# Reading a minibinder's interface with CV_2047

A leucine on a loop of the target, the bacterial nucleotide-binding protein CV_2047, lies against the second and third helices of an 85-residue minibinder. All structures and binding outcomes here are computed, not measured.

Target: MPSFDVVSEVNKVEVRNALDQANKEVSTRYDFKGSDARIEFNDKEVTLFADTEFQLDQVNDILVNKLSKRSVDVRSLDYGKLEKVSGNKVKKVLKIKEGLDSDLAKKIVKLLKDSKMKVQASIQGEAVRVSGAKRDVLQEAIALLKAEIASDLENGAPLQFNNFRD

Starting binder: WKVRYRARTKSGEVIDVELDRGNFSEEELERFVRRIMDHIEENLDENSDEEIIHAYNILYILYRRTKNEKARKALKKLIKILIER

Co-folded model of the target and the binder:
Amino acid sequence: MPSFDVVSEVNKVEVRNALDQANKEVSTRYDFKGSDARIEFNDKEVTLFADTEFQLDQVNDILVNKLSKRSVDVRSLDYGKLEKVSGNKVKKVLKIKEGLDSDLAKKIVKLLKDSKMKVQASIQGEAVRVSGAKRDVLQEAIALLKAEIASDLENGAPLQFNNFRD
Amino acid sequence: WKVRYRARTKSGEVIDVELDRGNFSEEELERFVRRIMDHIEENLDENSDEEIIHAYNILYILYRRTKNEKARKALKKLIKILIER
């Protein structure tokens, strides 16, 4: 039976490289001299530090520019709240997204079920497998997911479709 | 805050536009968005994914801060271009 997988993968190597480049620029810019502006990160989280919210926005703009140069969709990062730290300085924690989260996977399955297309969808770990008798219907399912999930700026995610089988 | 978009057209012309929160009208914001989208749409076959993602990320910053509807529509169009290539 024809099938494919729906995934939402993030290129963590490029994210890390962008973070490294952004941090180097922050550390060398004259307008940040003497400030606490910096980026700290690990495999799951990024923390932006600055003396003021304005400076934090500047640090973020540097990061987004580096992500852009490495073709990384900014939706790969989940932005947290602005937090105050000692000395009236500020930070913001960003989470690096990994795979198709459970809520989005359930949304995909429900969307396909509600569409009445002759497809079956099941959650397979961090992916959704979609199967059906006809390739044309599978292409329609891909188009629907692109239109409703990948295009949703606030509640969607970038999607990739792979592991095509006949 | 400010957002800046730099690109080069096929004829060699440099597009270099920016907005600063304290210094623009709604018309200037929408002109900023249109200038970016005209460039992308005039060069669809030759724009790399990098160029389209660059435009997306800049307009995303703008949309996040202003909630302008024209920026939102531009973002959706850019996603469609990336998906359909």

Each variant makes replacements in the working design, the best binder so far.

## Along binder helix 2

Q: Binder Ile79, in neighboring helix 3, rests on target Ser151. Is I79L a gain, a loss or neutral for binding?

A: Neutral, as predicted, so Ile79 stays. Leucine also reaches target Leu153, but binder Ile83 loses a backbone hydrogen bond to target Lys146, perhaps offsetting that.

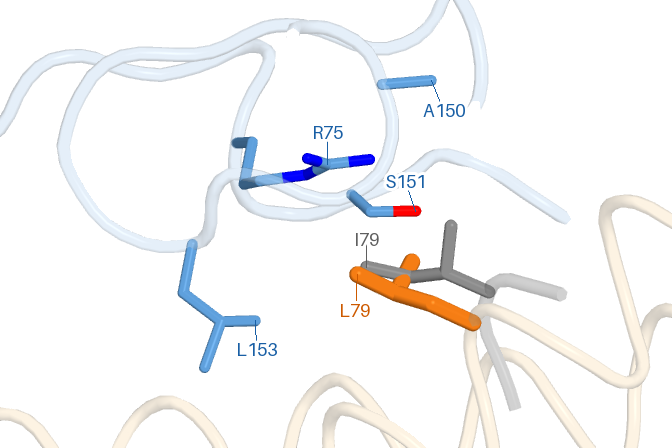
I79L near target Ser151 and Leu153, with the old side chain gray, the new orange and target residues blue. Here and below, any dashes link polar atoms that lie close in one sampled model; the description keeps to bonds found in a majority of the models.

Q: Binder Ile61 lies against target Val64. Claim: I61V makes a better binder. Agree or disagree?

A: Disagree; predicted binding is about equal, and Ile61 stays. The shorter valine only grazes Val64, apparently at little cost.

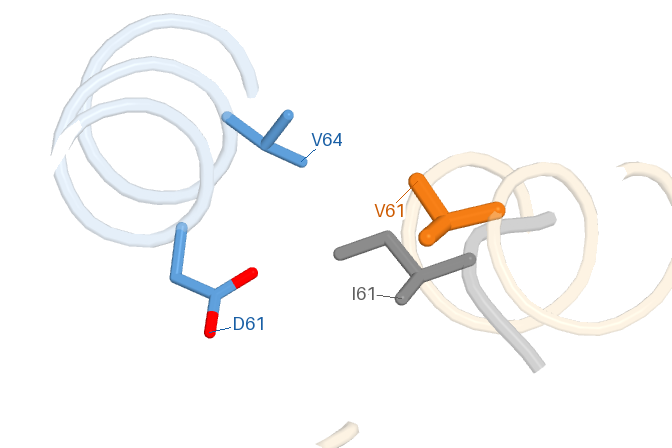
I61V near target Asp61 and Val64.

Q: Binder Tyr60 sits on target Val74. Would swapping the working design for Y60K improve binding?

A: No, a predicted setback, so Tyr60 stays. The variant cannot be placed reliably, leaving its contacts unknown. Charged lysine may suit this nonpolar spot poorly.

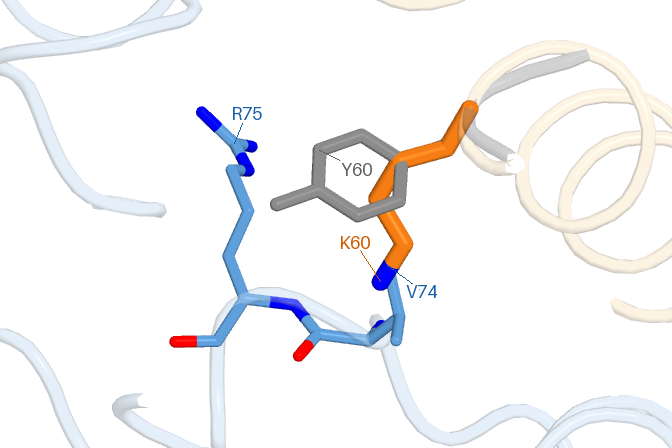
Y60K, laid onto the earlier design's pose, near target Val74 and Arg75.

Q: Binder Glu50 touches target Lys69, and binder Tyr63 hydrogen-bonds to target Glu154. Does E50K with Y63F leave binding intact?

A: Yes, essentially untouched in the prediction; neither is kept. Lysine shifts to target Ser71, while phenylalanine, lacking the hydroxyl, holds no lasting contact. The old contacts seem dispensable, unless the replacements offset each other.

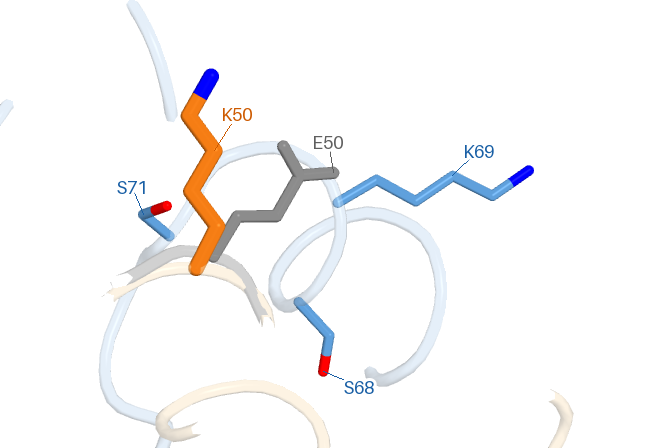
E50K near target Lys69 and Ser71.

Q: Binder Asp49 only brushes target Ser71. Is D49L a gain, a loss or neutral?

A: Neutral in the model, so Asp49 stays. Leucine likewise skims Ser71, probably too peripheral to matter.

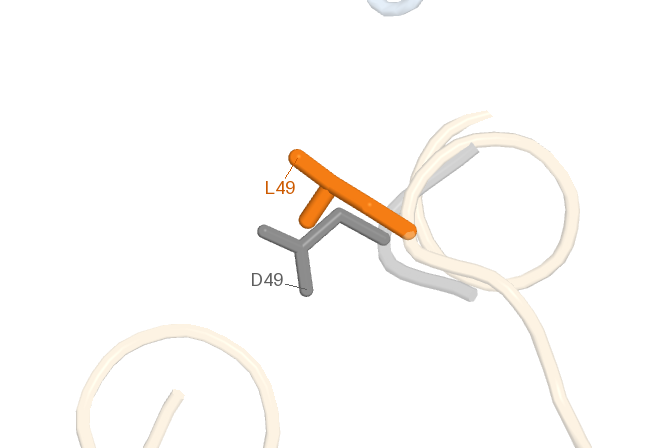
D49L, with no target residue close enough to draw.

Q: Binder Arg64 sits near target Lys92, also positive. Claim: R64W binds better than the working design. Agree or disagree?

A: Agree, it is predicted to bind better and is carried forward. Tryptophan finds no steady partner, so relief of charge repulsion is the likely reason. Elsewhere, binder Trp1 meets target Phe54, and binder Arg21 forms a salt bridge with target Asp61.

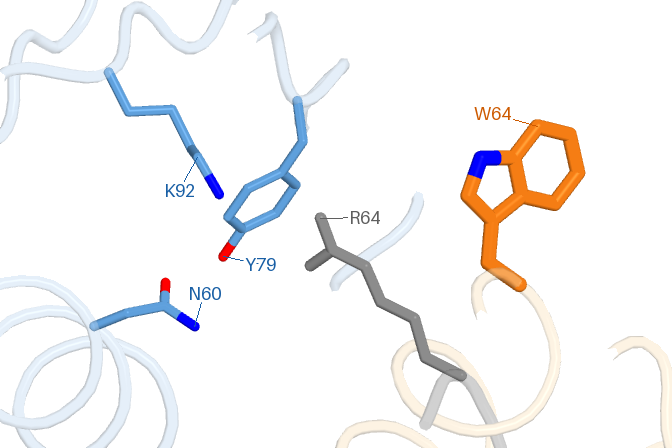
R64W near target Asn60, Tyr79 and Lys92.

Q: Binder Tyr56 lies against target Asp73 and Arg75, hydrogen-bonding to the latter. Would adopting Y56F improve binding?

A: Yes, a large predicted improvement, and it joins the working design. Phenylalanine loses the hydrogen bond, keeps both neighbors and adds target Leu153. The ring may settle better without a hydroxyl that is costly to bury.

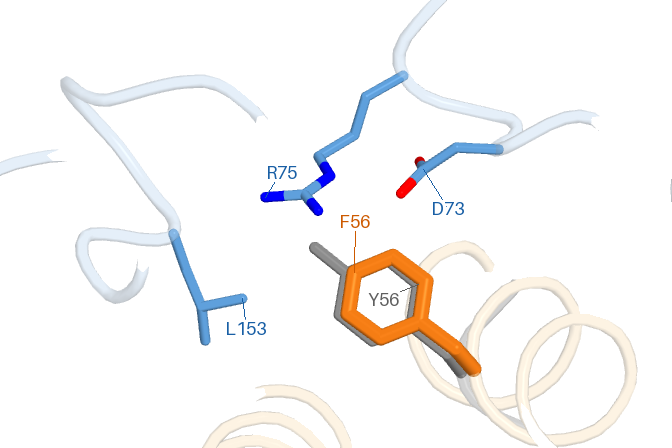
Y56F among target Asp73, Arg75 and Leu153.

## Binder helix 3 and the loop at position 21

Q: Binder Lys76 grazes target Leu153. Does K76L leave binding intact?

A: No, it impairs predicted binding and is dropped. Leucine makes only glancing contact with target Ser151 and Leu153, so it may give up a useful charge for little packing.

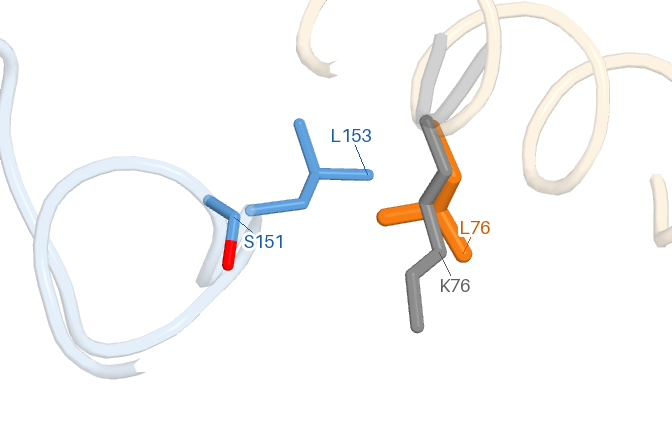
K76L near target Ser151 and Leu153.

Q: K76Y replaces the same lysine, at the edge of target Leu153, with a ring. Gain, loss or neutral?

A: A predicted loss, so Lys76 stays. Tyrosine merely brushes target Ser151, and binder Arg72 loses its salt bridge to target Glu154. Both variants suggest that this position prefers a flexible, charged side chain.

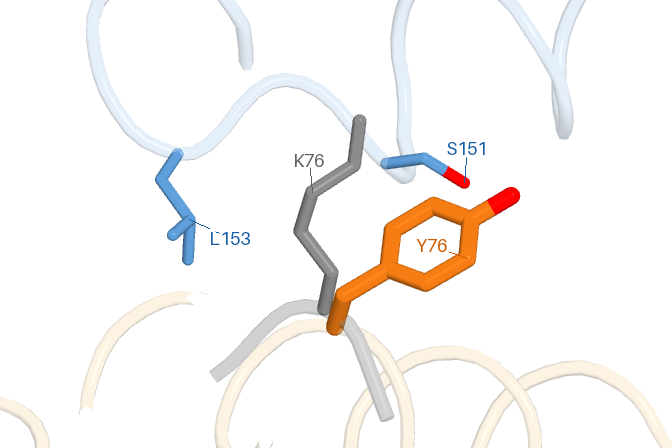
K76Y near target Ser151 and Leu153.

Q: Binder Arg21 now has no stable partner, while binder Ile83 touches target Lys146 and Ala150. Claim: R21H with I83E binds better. Agree or disagree?

A: Agree, computed binding improves, and both are kept. Histidine hydrogen-bonds to target Asp61. Glutamate leaves Ala150 but stays against Lys146, whose charge may suit it. Neither replacement can be credited alone.

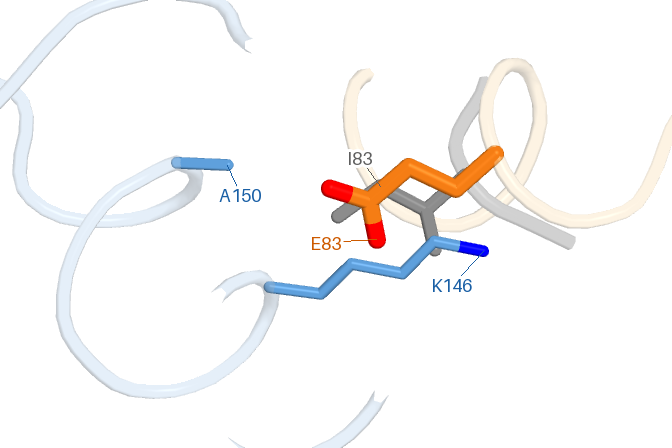
I83E near target Lys146 and Ala150.

## Facing the target's Ser71 to Val74 stretch

Q: Binder Phe56 contacts target Asp73, Arg75 and Leu153. Binder Asn57 hydrogen-bonds to target Ser68 and the backbone of Val72 and Val74. Would F56M with N57Y improve the working design?

A: No, a predicted setback; neither is kept. Methionine touches only target Val74. Tyrosine spreads more widely, reaching target Val64, Leu67 and Leu77, but retains only the hydrogen bond to Val72. Contacts also shift elsewhere. Lost hydrogen bonds, lost ring packing or both could be responsible.

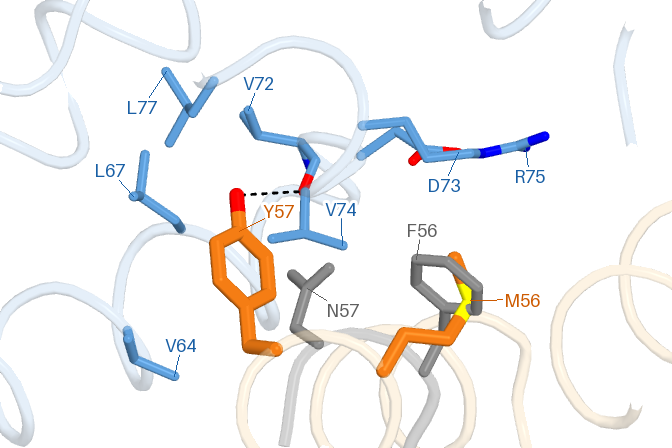
N57Y and F56M near target Val64, Val72, Val74 and Arg75.

Q: Binder Ile53, in helix 2, leans on target Ser71. Does I53Q leave binding intact?

A: No, modelled binding weakens, so Ile53 stays. Glutamine additionally reaches target Val72 and Asp73, while binder Trp1 loses target Gln58 and Asp61. Burying an amide without a hydrogen bond to the target may be the cost.

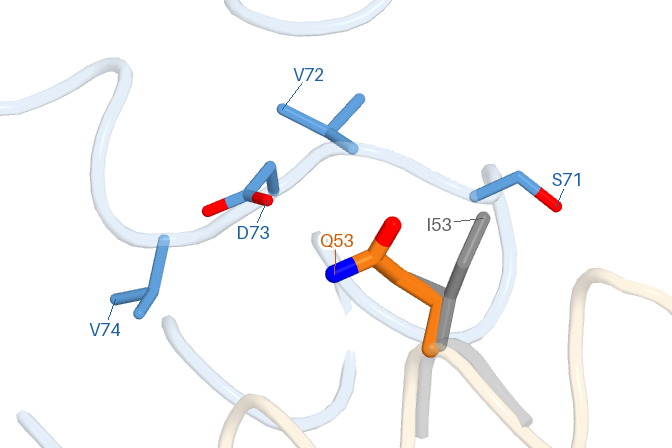
I53Q near target Ser71, Val72 and Asp73.

## Around the target's acidic residues

Q: Binder His21 hydrogen-bonds to target Asp61. Is H21L a gain, a loss or neutral?

A: A large predicted loss, and it is discarded. Leucine holds no lasting contact. Binder Trp1 again leaves target Gln58 and Asp61, although binder His54 gains a hydrogen bond to target Ser68. A nonpolar side chain probably has little to offer this acidic patch.

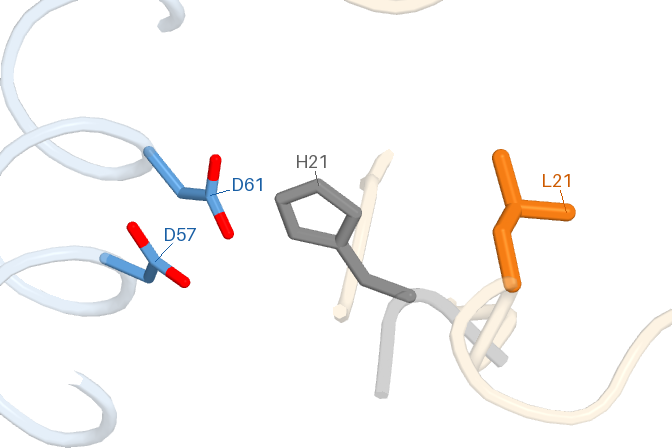
H21L near target Asp57 and Asp61.

Q: In helix 3, binder Arg72 forms a salt bridge with target Glu154, and binder Ile79 rests on target Ser151. Claim: R72A with I79K binds better. Agree or disagree?

A: Disagree; predicted binding is far worse, and neither is kept. Alanine loses the bridge and only skims target Leu153. Lysine pairs with target Asp73 but approaches the like-charged target Arg75. Either the lost bridge or the repulsion may outweigh new hydrogen bonds from binder His54 and Tyr60.

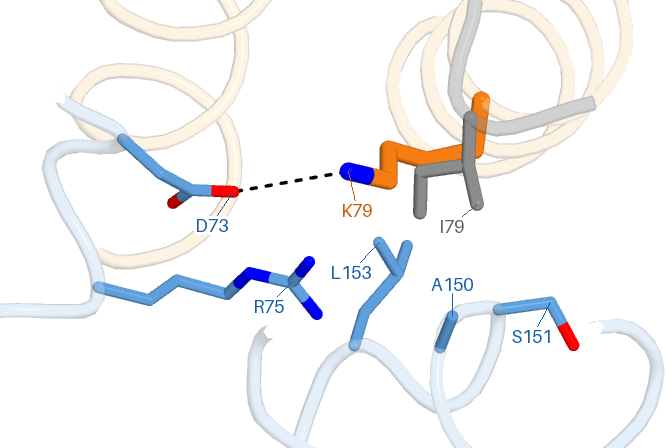
I79K near target Asp73, Arg75 and Ser151.

Q: Binder His21 bonds to target Asp61, while binder Glu51, in helix 2, has no regular target partner. Would H21R with E51D improve the working design?

A: Yes, a predicted improvement, and both are kept. Arginine lies against target Asp57 and Asp61, forming salt bridges with both; aspartate stays unengaged. The bridges are a plausible reason, but arginine lacks steady contacts here in an earlier working design, so E51D or I83E may contribute.

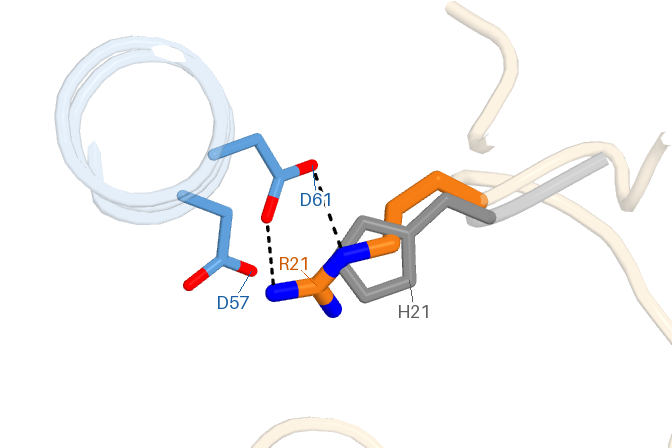
H21R near target Asp57 and Asp61.

## The whole interface

The best design carries E51D, Y56F, R64W and I83E, with position 21 back at arginine. It is predicted to bind far better than the start.

Final binder: WKVRYRARTKSGEVIDVELDRGNFSEEELERFVRRIMDHIEENLDENSDEDIIHAFNILYILYWRTKNEKARKALKKLIKILEER

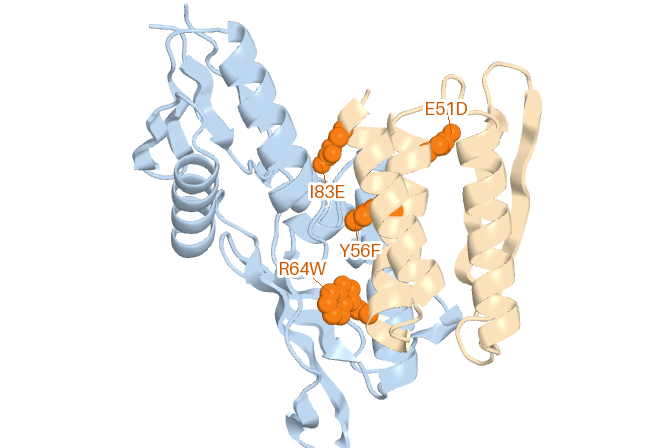
The final complex, with the target pale blue, the binder pale orange and side chains that differ from the start as orange spheres.

The predictions favor aromatic rings at binder positions 56 and 60, against target Arg75 and Leu153, with phenylalanine preferred to tyrosine at 56. Beside them, they favor keeping the binder's nonpolar Ile53 and its Asn57, which hydrogen-bonds to the target backbone. Around this center, they favor matched charges: arginine or histidine at binder position 21 for target Asp61, and an uncharged residue such as tryptophan at binder position 64. Binder Arg72 and Glu83 appear to suit target Glu154 and Lys146 respectively, though they, like Asn57, are tested only in paired replacements.

In the binder, the predictions argue against lysine at 60, glutamine at 53, leucine at 21, leucine or tyrosine at 76, and probably any positive charge beside target Lys92 or Arg75.